# Fitting a nanobody to a DUF1806 family protein

An isoleucine on a loop of the target, a DUF1806 family protein from Paenibacillus, marks the spot where the starting nanobody's CDR1 and CDR2 meet. The strands around it mix hydrophobic and charged side chains.

Target sequence: MKPLQKIDKKAVGLALETYQGQKAYIHAEVIPGGFLRNISVQIIQTYIAGDGPYRIALRTENEGWIRMENLTDYEIDEQGRLLIAGHDDQGRIMTAFELSLKPFLFGEEV

Starting nanobody: QVQLQESGGGLVQPGGSLRLSCAASGTLYGGGPRGWYRQAPGKERELVASIAISRLRDYAESVEGRFTISRDNVKNTLYLQMNSLKPEDTAMYYCRDFDSDSWGQGTQVTVSS

A model of the two together, with the target as the first chain:
Amino acid sequence: MKPLQKIDKKAVGLALETYQGQKAYIHAEVIPGGFLRNISVQIIQTYIAGDGPYRIALRTENEGWIRMENLTDYEIDEQGRLLIAGHDDQGRIMTAFELSLKPFLFGEEV
Amino acid sequence: QVQLQESGGGLVQPGGSLRLSCAASGTLYGGGPRGWYRQAPGKERELVASIAISRLRDYAESVEGRFTISRDNVKNTLYLQMNSLKPEDTAMYYCRDFDSDSWGQGTQVTVSS
Repeated sequence: MKPLQKIDKKAVGLALETYQGQKAYIHAEVIPGGFLRNISVQIIQTYIAGDGPYRIALRTENEGWIRMENLTDYEIDEQGRLLIAGHDDQGRIMTAFELSLKPFLFGEEV
Repeated sequence: QVQLQESGGGLVQPGGSLRLSCAASGTLYGGGPRGWYRQAPGKERELVASIAISRLRDYAESVEGRFTISRDNVKNTLYLQMNSLKPEDTAMYYCRDFDSDSWGQGTQVTVSS
């Protein structure tokens, strides 16, 4: 099992760029009480900023924006999906963002 | 009200394996990030592993490479596969839903030579 890596700004930026101009699927969560599950978007432009913790943004069609803050760790999985998290000082995952070119399959054991 | 129920604990020899389950109810569509904690007698409860929405996982250094956290979003169940168990893994194991800050009742894992 590969552990999460600390965000490498260049690596994450390049991974985000692969989604520009494409339809993508998003899982996202911000505690408390906010989530998106398997939401499809047409991505126009991607951004990453900060020096740790990081923030990302996606500009979508029809003047849409998605922004995630306080990101610290990432992984690119075996299927090429971009998985990003932010942790609190107790090690809990408090933000998560998962980006894929294919739908997240409902009912998949992970 | 999120309700959590652990199962799968037991007595095992060093080097053995166990798979813990945590069934959840009272949450929307599989719920949010979750974690497994453990508490040995006389020690504070510690985070062992956590998992985000579906794939993003993290582990305490003491269990990395030996334990695997996973979840089944249809059954709304969280799992912990524990391999290469050691006596120091002996503890009561609890699952926690981070969004609701709910805890299960725990399941005992005992590793004895």

All structures and binding outcomes here come from computation, and none has been measured. Residues are numbered sequentially along each chain, without an antibody numbering scheme. Each mutant is built on the best nanobody so far, the incumbent, and compared with it.

## CDR1 and CDR2 against the target's strands

The first mutant, G32K with R55E, is predicted to be deleterious. In the incumbent, G32 grazes target E29, while binder R55 forms a salt bridge with target E108 but lies near the like-charged R81. Reversing that charge might relieve one repulsion only to create another. The mutant has no reliable pose in which to check this, and the starting design stays.

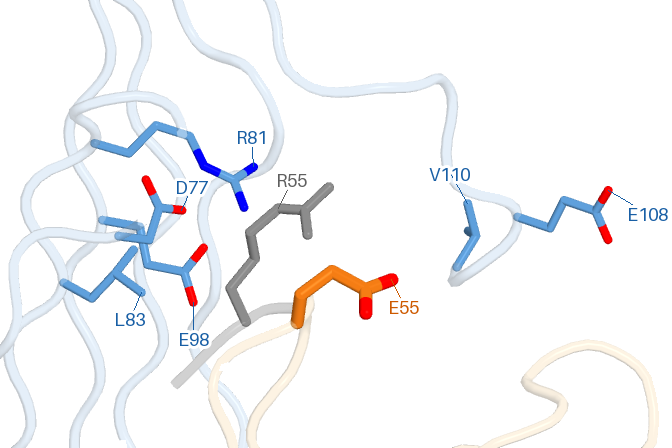
R55E is shown with the old side chain in gray, the new one in orange, and target residues including R81, E98 and E108 in blue. The close-ups each come from a single predicted structure, whose polar contacts are dashed; the text goes by what most predictions agree on, which may be fewer bonds.

With P33R and R96K, the modelled interface deteriorates. Binder P33 rests against target E29, I31 and the loop isoleucine I93, and binder R96 lies against target R92. The mutant cannot be placed with confidence, but arginine may suit the partly hydrophobic patch poorly, and lysine retains a positive charge that R92 should repel.

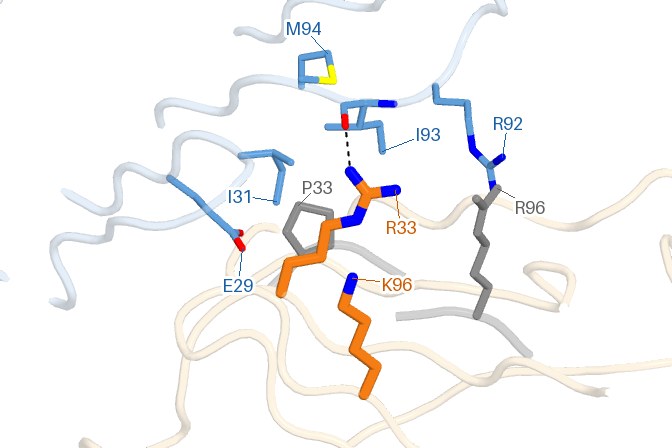
P33R and R96K are shown with target E29, I31, R92, I93 and M94.

Pairing A52T with D58S is predicted to be deleterious. The edits alter an alanine that packs against target I93 and an aspartate that hydrogen-bonds to target H87. Crowding or a weaker polar contact could be responsible, but the new pose is too uncertain to tell.

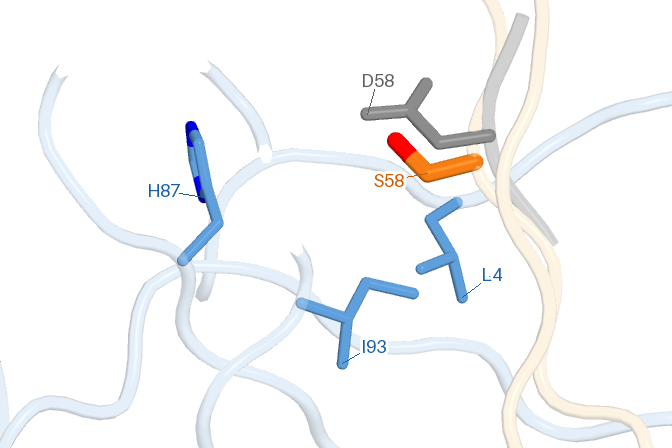
D58S is shown with target L4, H87 and I93.

The modelled interface deteriorates under P33V and L56Y. Binder L56 occupies a hydrophobic patch formed by target L4, L83, I84 and A85. Tyrosine may be too bulky or polar there, although no dependable pose emerges and the valine could also contribute.

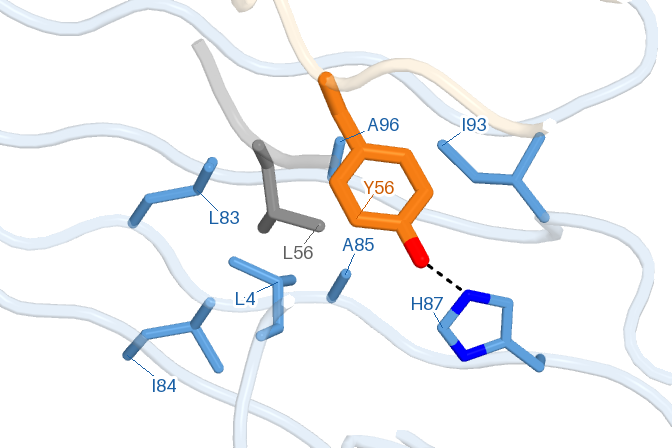
L56Y is shown among target residues including L4, L83, I84 and A85.

P33I with R96Q is predicted to be beneficial. Binder I33 keeps proline's packing partners, reaches target M94 and adds a backbone hydrogen bond to target E29, plausibly because isoleucine has the amide hydrogen that proline lacks. Binder Q96 only brushes target R92, but the pairing of like charges is gone. Elsewhere, binder Y37 gains a hydrogen bond to target Q90. Either edit could account for the gain, and both pass into the new incumbent.

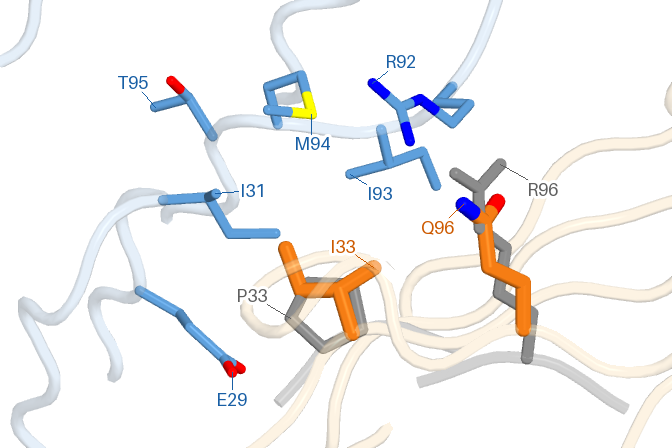
P33I and R96Q are shown with target residues including E29, I31, R92 and M94.

When G30N and R55G are added, the modelled interface improves. Binder N30 makes only glancing contact with target F35 and R37. Removing binder R55 sacrifices its salt bridges, by now with target D77 and E78, but also takes a positive charge away from target R81. Binder R19 regains a salt bridge with target E109, while binder I53 and N73 pick up contacts with target F106. The smaller residue may let the nanobody settle differently, though neither edit is tested alone. Both are carried forward.

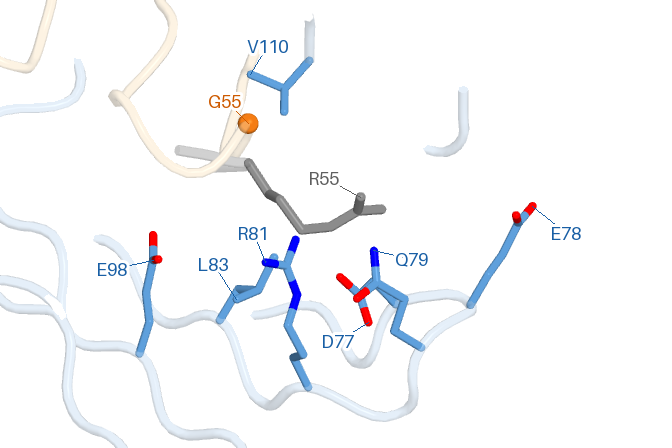
R55G is shown with target residues including D77, E78, R81 and V110.

## The target's R92 loop and N-terminal edge

Q96R with F98D is predicted to be strongly deleterious. In the incumbent, Q96 now hydrogen-bonds to target R92, and binder F98 packs against the same arginine. The edits restore a like charge and remove an aromatic surface, and either change might explain why the mutant finds no convincing pose.

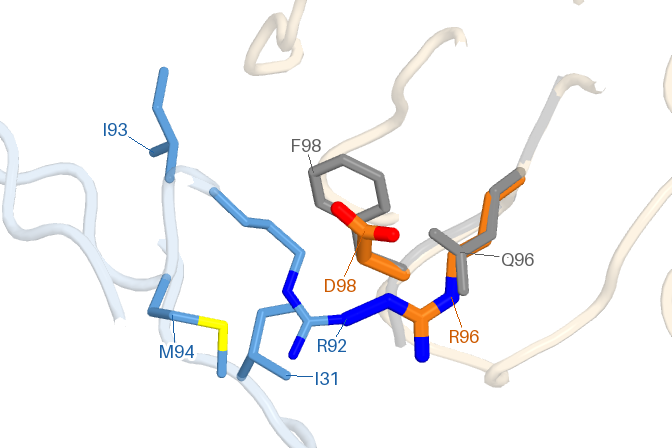
Q96R and F98D are shown with target I31, R92, I93 and M94.

Under N30D and F98E, the modelled interface deteriorates sharply. Binder N30 has only light contacts to lose, whereas F98 supplies packing against target R92. An acid might seem a natural partner for that arginine, yet no reliable pose results. The ring may be worth more than a complementary charge, although the aspartate at position 30 could share the blame.

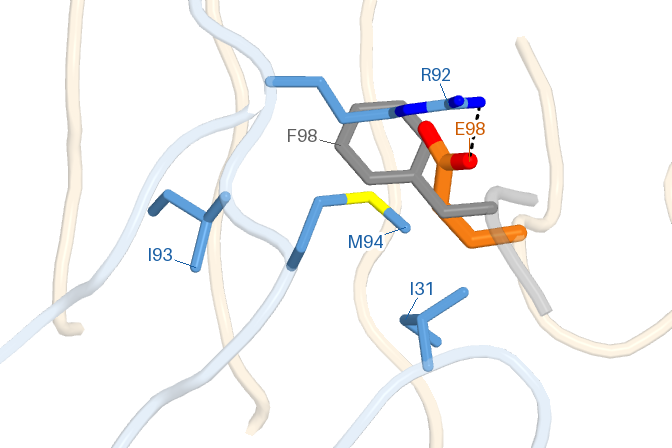
F98E is shown with target I31, R92, I93 and M94.

The mutant carrying R57V and Y59F is predicted to be highly deleterious. Binder R57 lies against target M1, which binder Y59 just grazes. These modest contacts do not explain so large a loss, and the mutant's placement is uncertain.

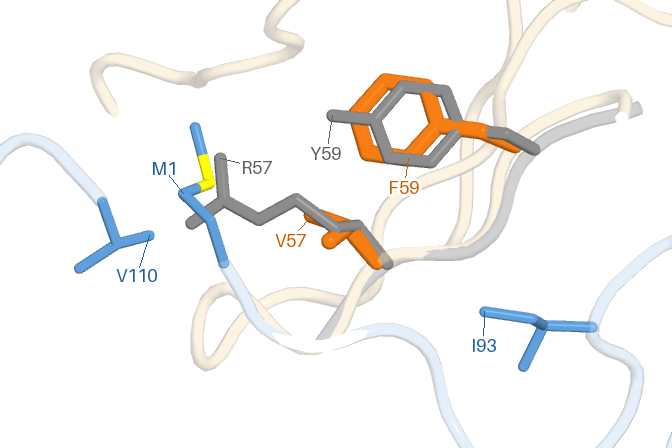
R57V and Y59F are shown with target M1, I93 and V110.

Combining G31L with L56F makes the modelled interface much worse. Binder G31 skims target E29 and R37, and binder L56 now nestles against target L4, A85, A96 and E98. Both edits add bulk, so crowding is a reasonable inference, though there is no trustworthy pose to show it. Both aromatic replacements of L56 have now accompanied a loss, which suggests that shape matters more than tyrosine's hydroxyl.

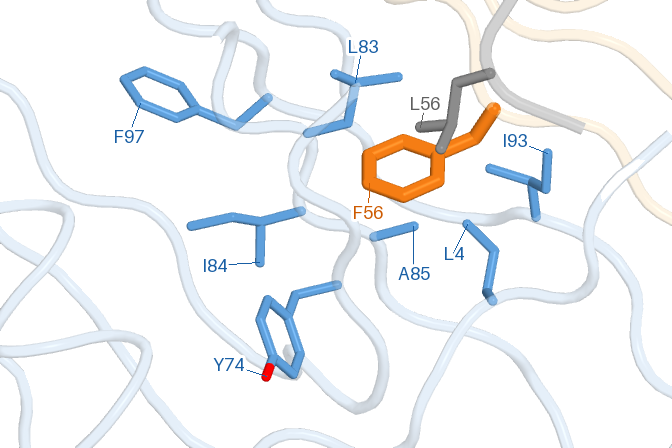
L56F is shown among target residues including L4, L83, A85 and I93.

Y59F with F98V is predicted to be deleterious. Binder F59 makes no lasting contact, and V98 packs against target I31 and M94 in place of R92. The hydrogen bonds from binder Y37 to target Q90 and from binder S50 to the backbone of target I93 disappear, as does the packing of binder L47 on target G91. This pattern suggests that the ring at position 98 helps seat the whole target loop, though the edits are not separated.

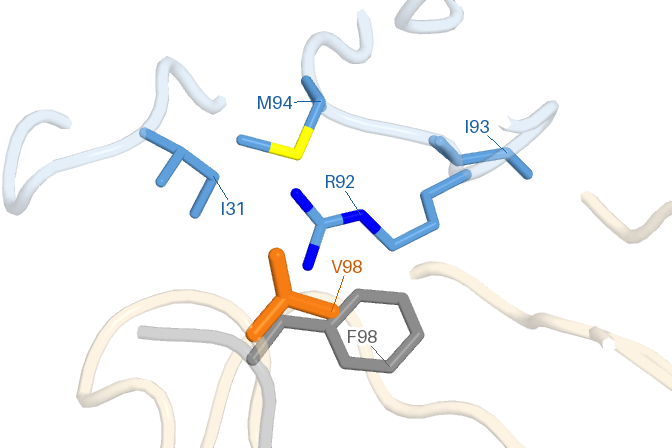
F98V is shown with target I31, R92, I93 and M94.

## The surface around target R37

With Y29E and R57G, the modelled interface deteriorates severely. In the incumbent, Y29 lightly touches target F35 and R37, and binder R57 rests on target M1. The mutant has no well-defined pose, so the cause is unclear. Both replacements of R57 coincide with large losses, but each comes with another edit.

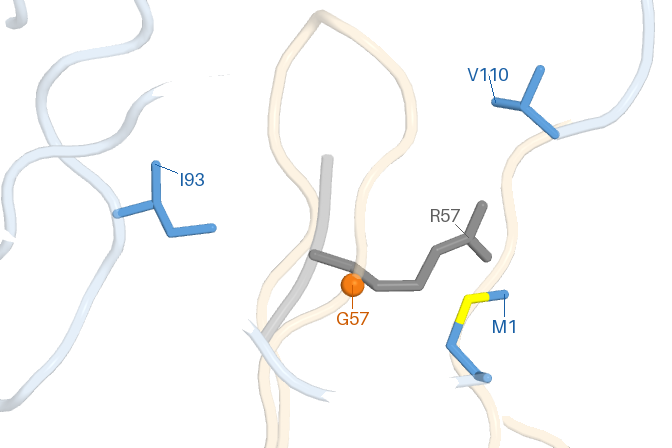
R57G is shown with target M1, I93 and V110, with the mutant laid onto the incumbent's pose.

L28G with I53R is predicted to be strongly beneficial. Binder position 28 has no persistent target contact before or after. Where binder I53 packs only against target F106, R53 also lies along target H27 and R37 and makes a backbone hydrogen bond to target E29. The longer side chain's added contacts appear to outweigh the like charge of R37, although an indirect effect of glycine on CDR1 cannot be excluded. This mutant becomes the incumbent.

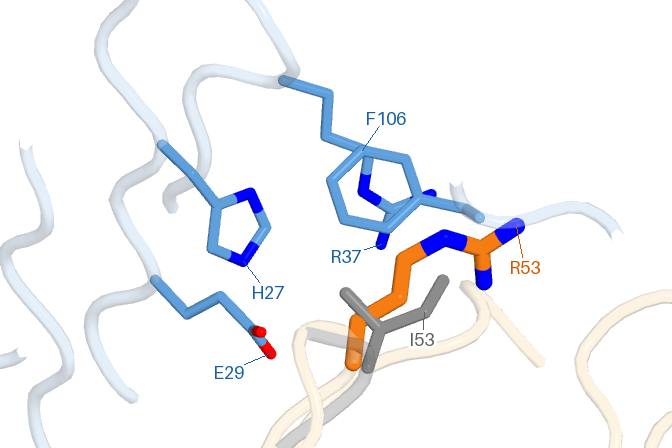
I53R is shown with target H27, E29, R37 and F106.

## Polar contacts at target H87 and G33

D58L and F98Q together make the modelled interface far worse. Binder D58 hydrogen-bonds to target H87 while packing against target L4 and I93, and binder F98 now touches both target I31 and R92. Leucine's side chain cannot make that hydrogen bond, and glutamine lacks the ring. Without a credible pose, the two effects cannot be weighed.

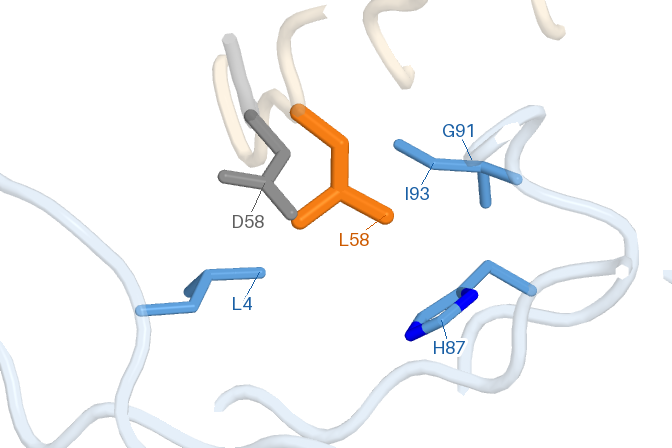
D58L is shown with target L4, H87, G91 and I93.

The pair D58S and D99R is predicted to be strongly deleterious. Binder S58 keeps the hydrogen bond to target H87 but loses contact with target L4. Binder D99 packs against target P32 and hydrogen-bonds to the backbone of G33, whereas arginine merely skims that loop. Binder Y37 also loses its hold on target Q90 and R92, and binder I33 parts from target M94. Keeping the H87 bond is evidently not enough to offset these changes.

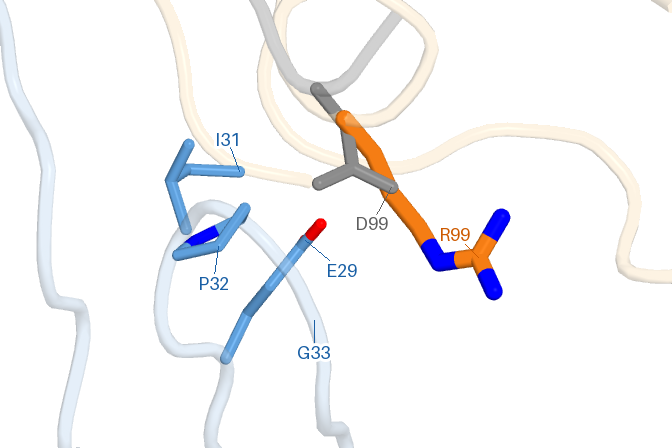
D99R is shown with target E29, I31, P32 and G33.

Given Q96R and D99E, the modelled interface deteriorates. Binder R96 trades a hydrogen bond with target R92 for a close like charge. Binder E99 keeps its negative charge but loses the bond to target G33, which suggests that side-chain length matters here. The contacts of binder Y37 with target Q90 and R92 vanish again, and the incumbent stands.

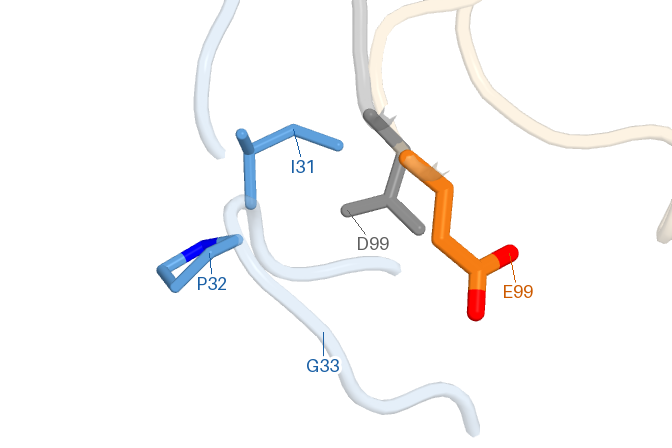
D99E is shown with target I31, P32 and G33.

## The whole interface

The best design carries L28G, G30N, P33I, I53R, R55G and R96Q. Its interface is modelled with confidence and is predicted to be far better than that of the starting nanobody.

Final nanobody: QVQLQESGGGLVQPGGSLRLSCAASGTGYNGGIRGWYRQAPGKERELVASIARSGLRDYAESVEGRFTISRDNVKNTLYLQMNSLKPEDTAMYYCQDFDSDSWGQGTQVTVSS

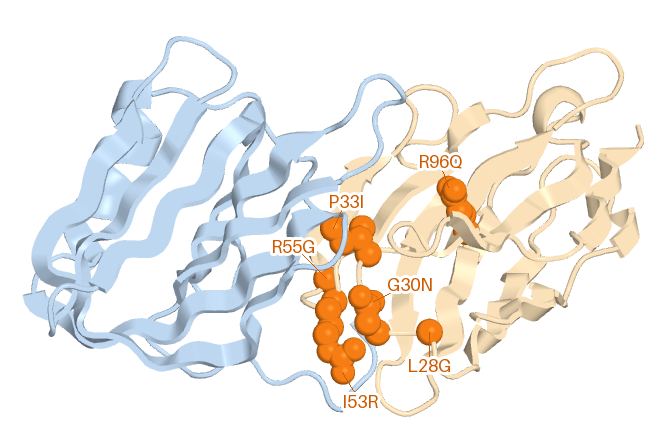
The final complex is shown with the target in pale blue, the binder in pale orange, and side chains that differ from the start as orange spheres.

Because the edits come in pairs, preferences at single positions remain inferences. On the target's strands, the predictions favor an isoleucine at binder position 33 against target I31 and M94, a leucine at 56 against target L83 and A85, and a long arginine at 53 spanning target H27, R37 and F106. Glycine suits binder position 55, near target R81.

Around target R92, they favor a neutral hydrogen-bonding glutamine at binder position 96 and an aromatic ring at 98, supported by framework Y37 and L47. Short aspartates at binder positions 58 and 99 serve target H87 and the backbone of G33, and binder R57 is best left against target M1.

The predictions disfavor a positive charge at binder position 96, aromatic bulk at 56, loss of the ring at 98, replacement of the aspartate at 58, and longer side chains at 99.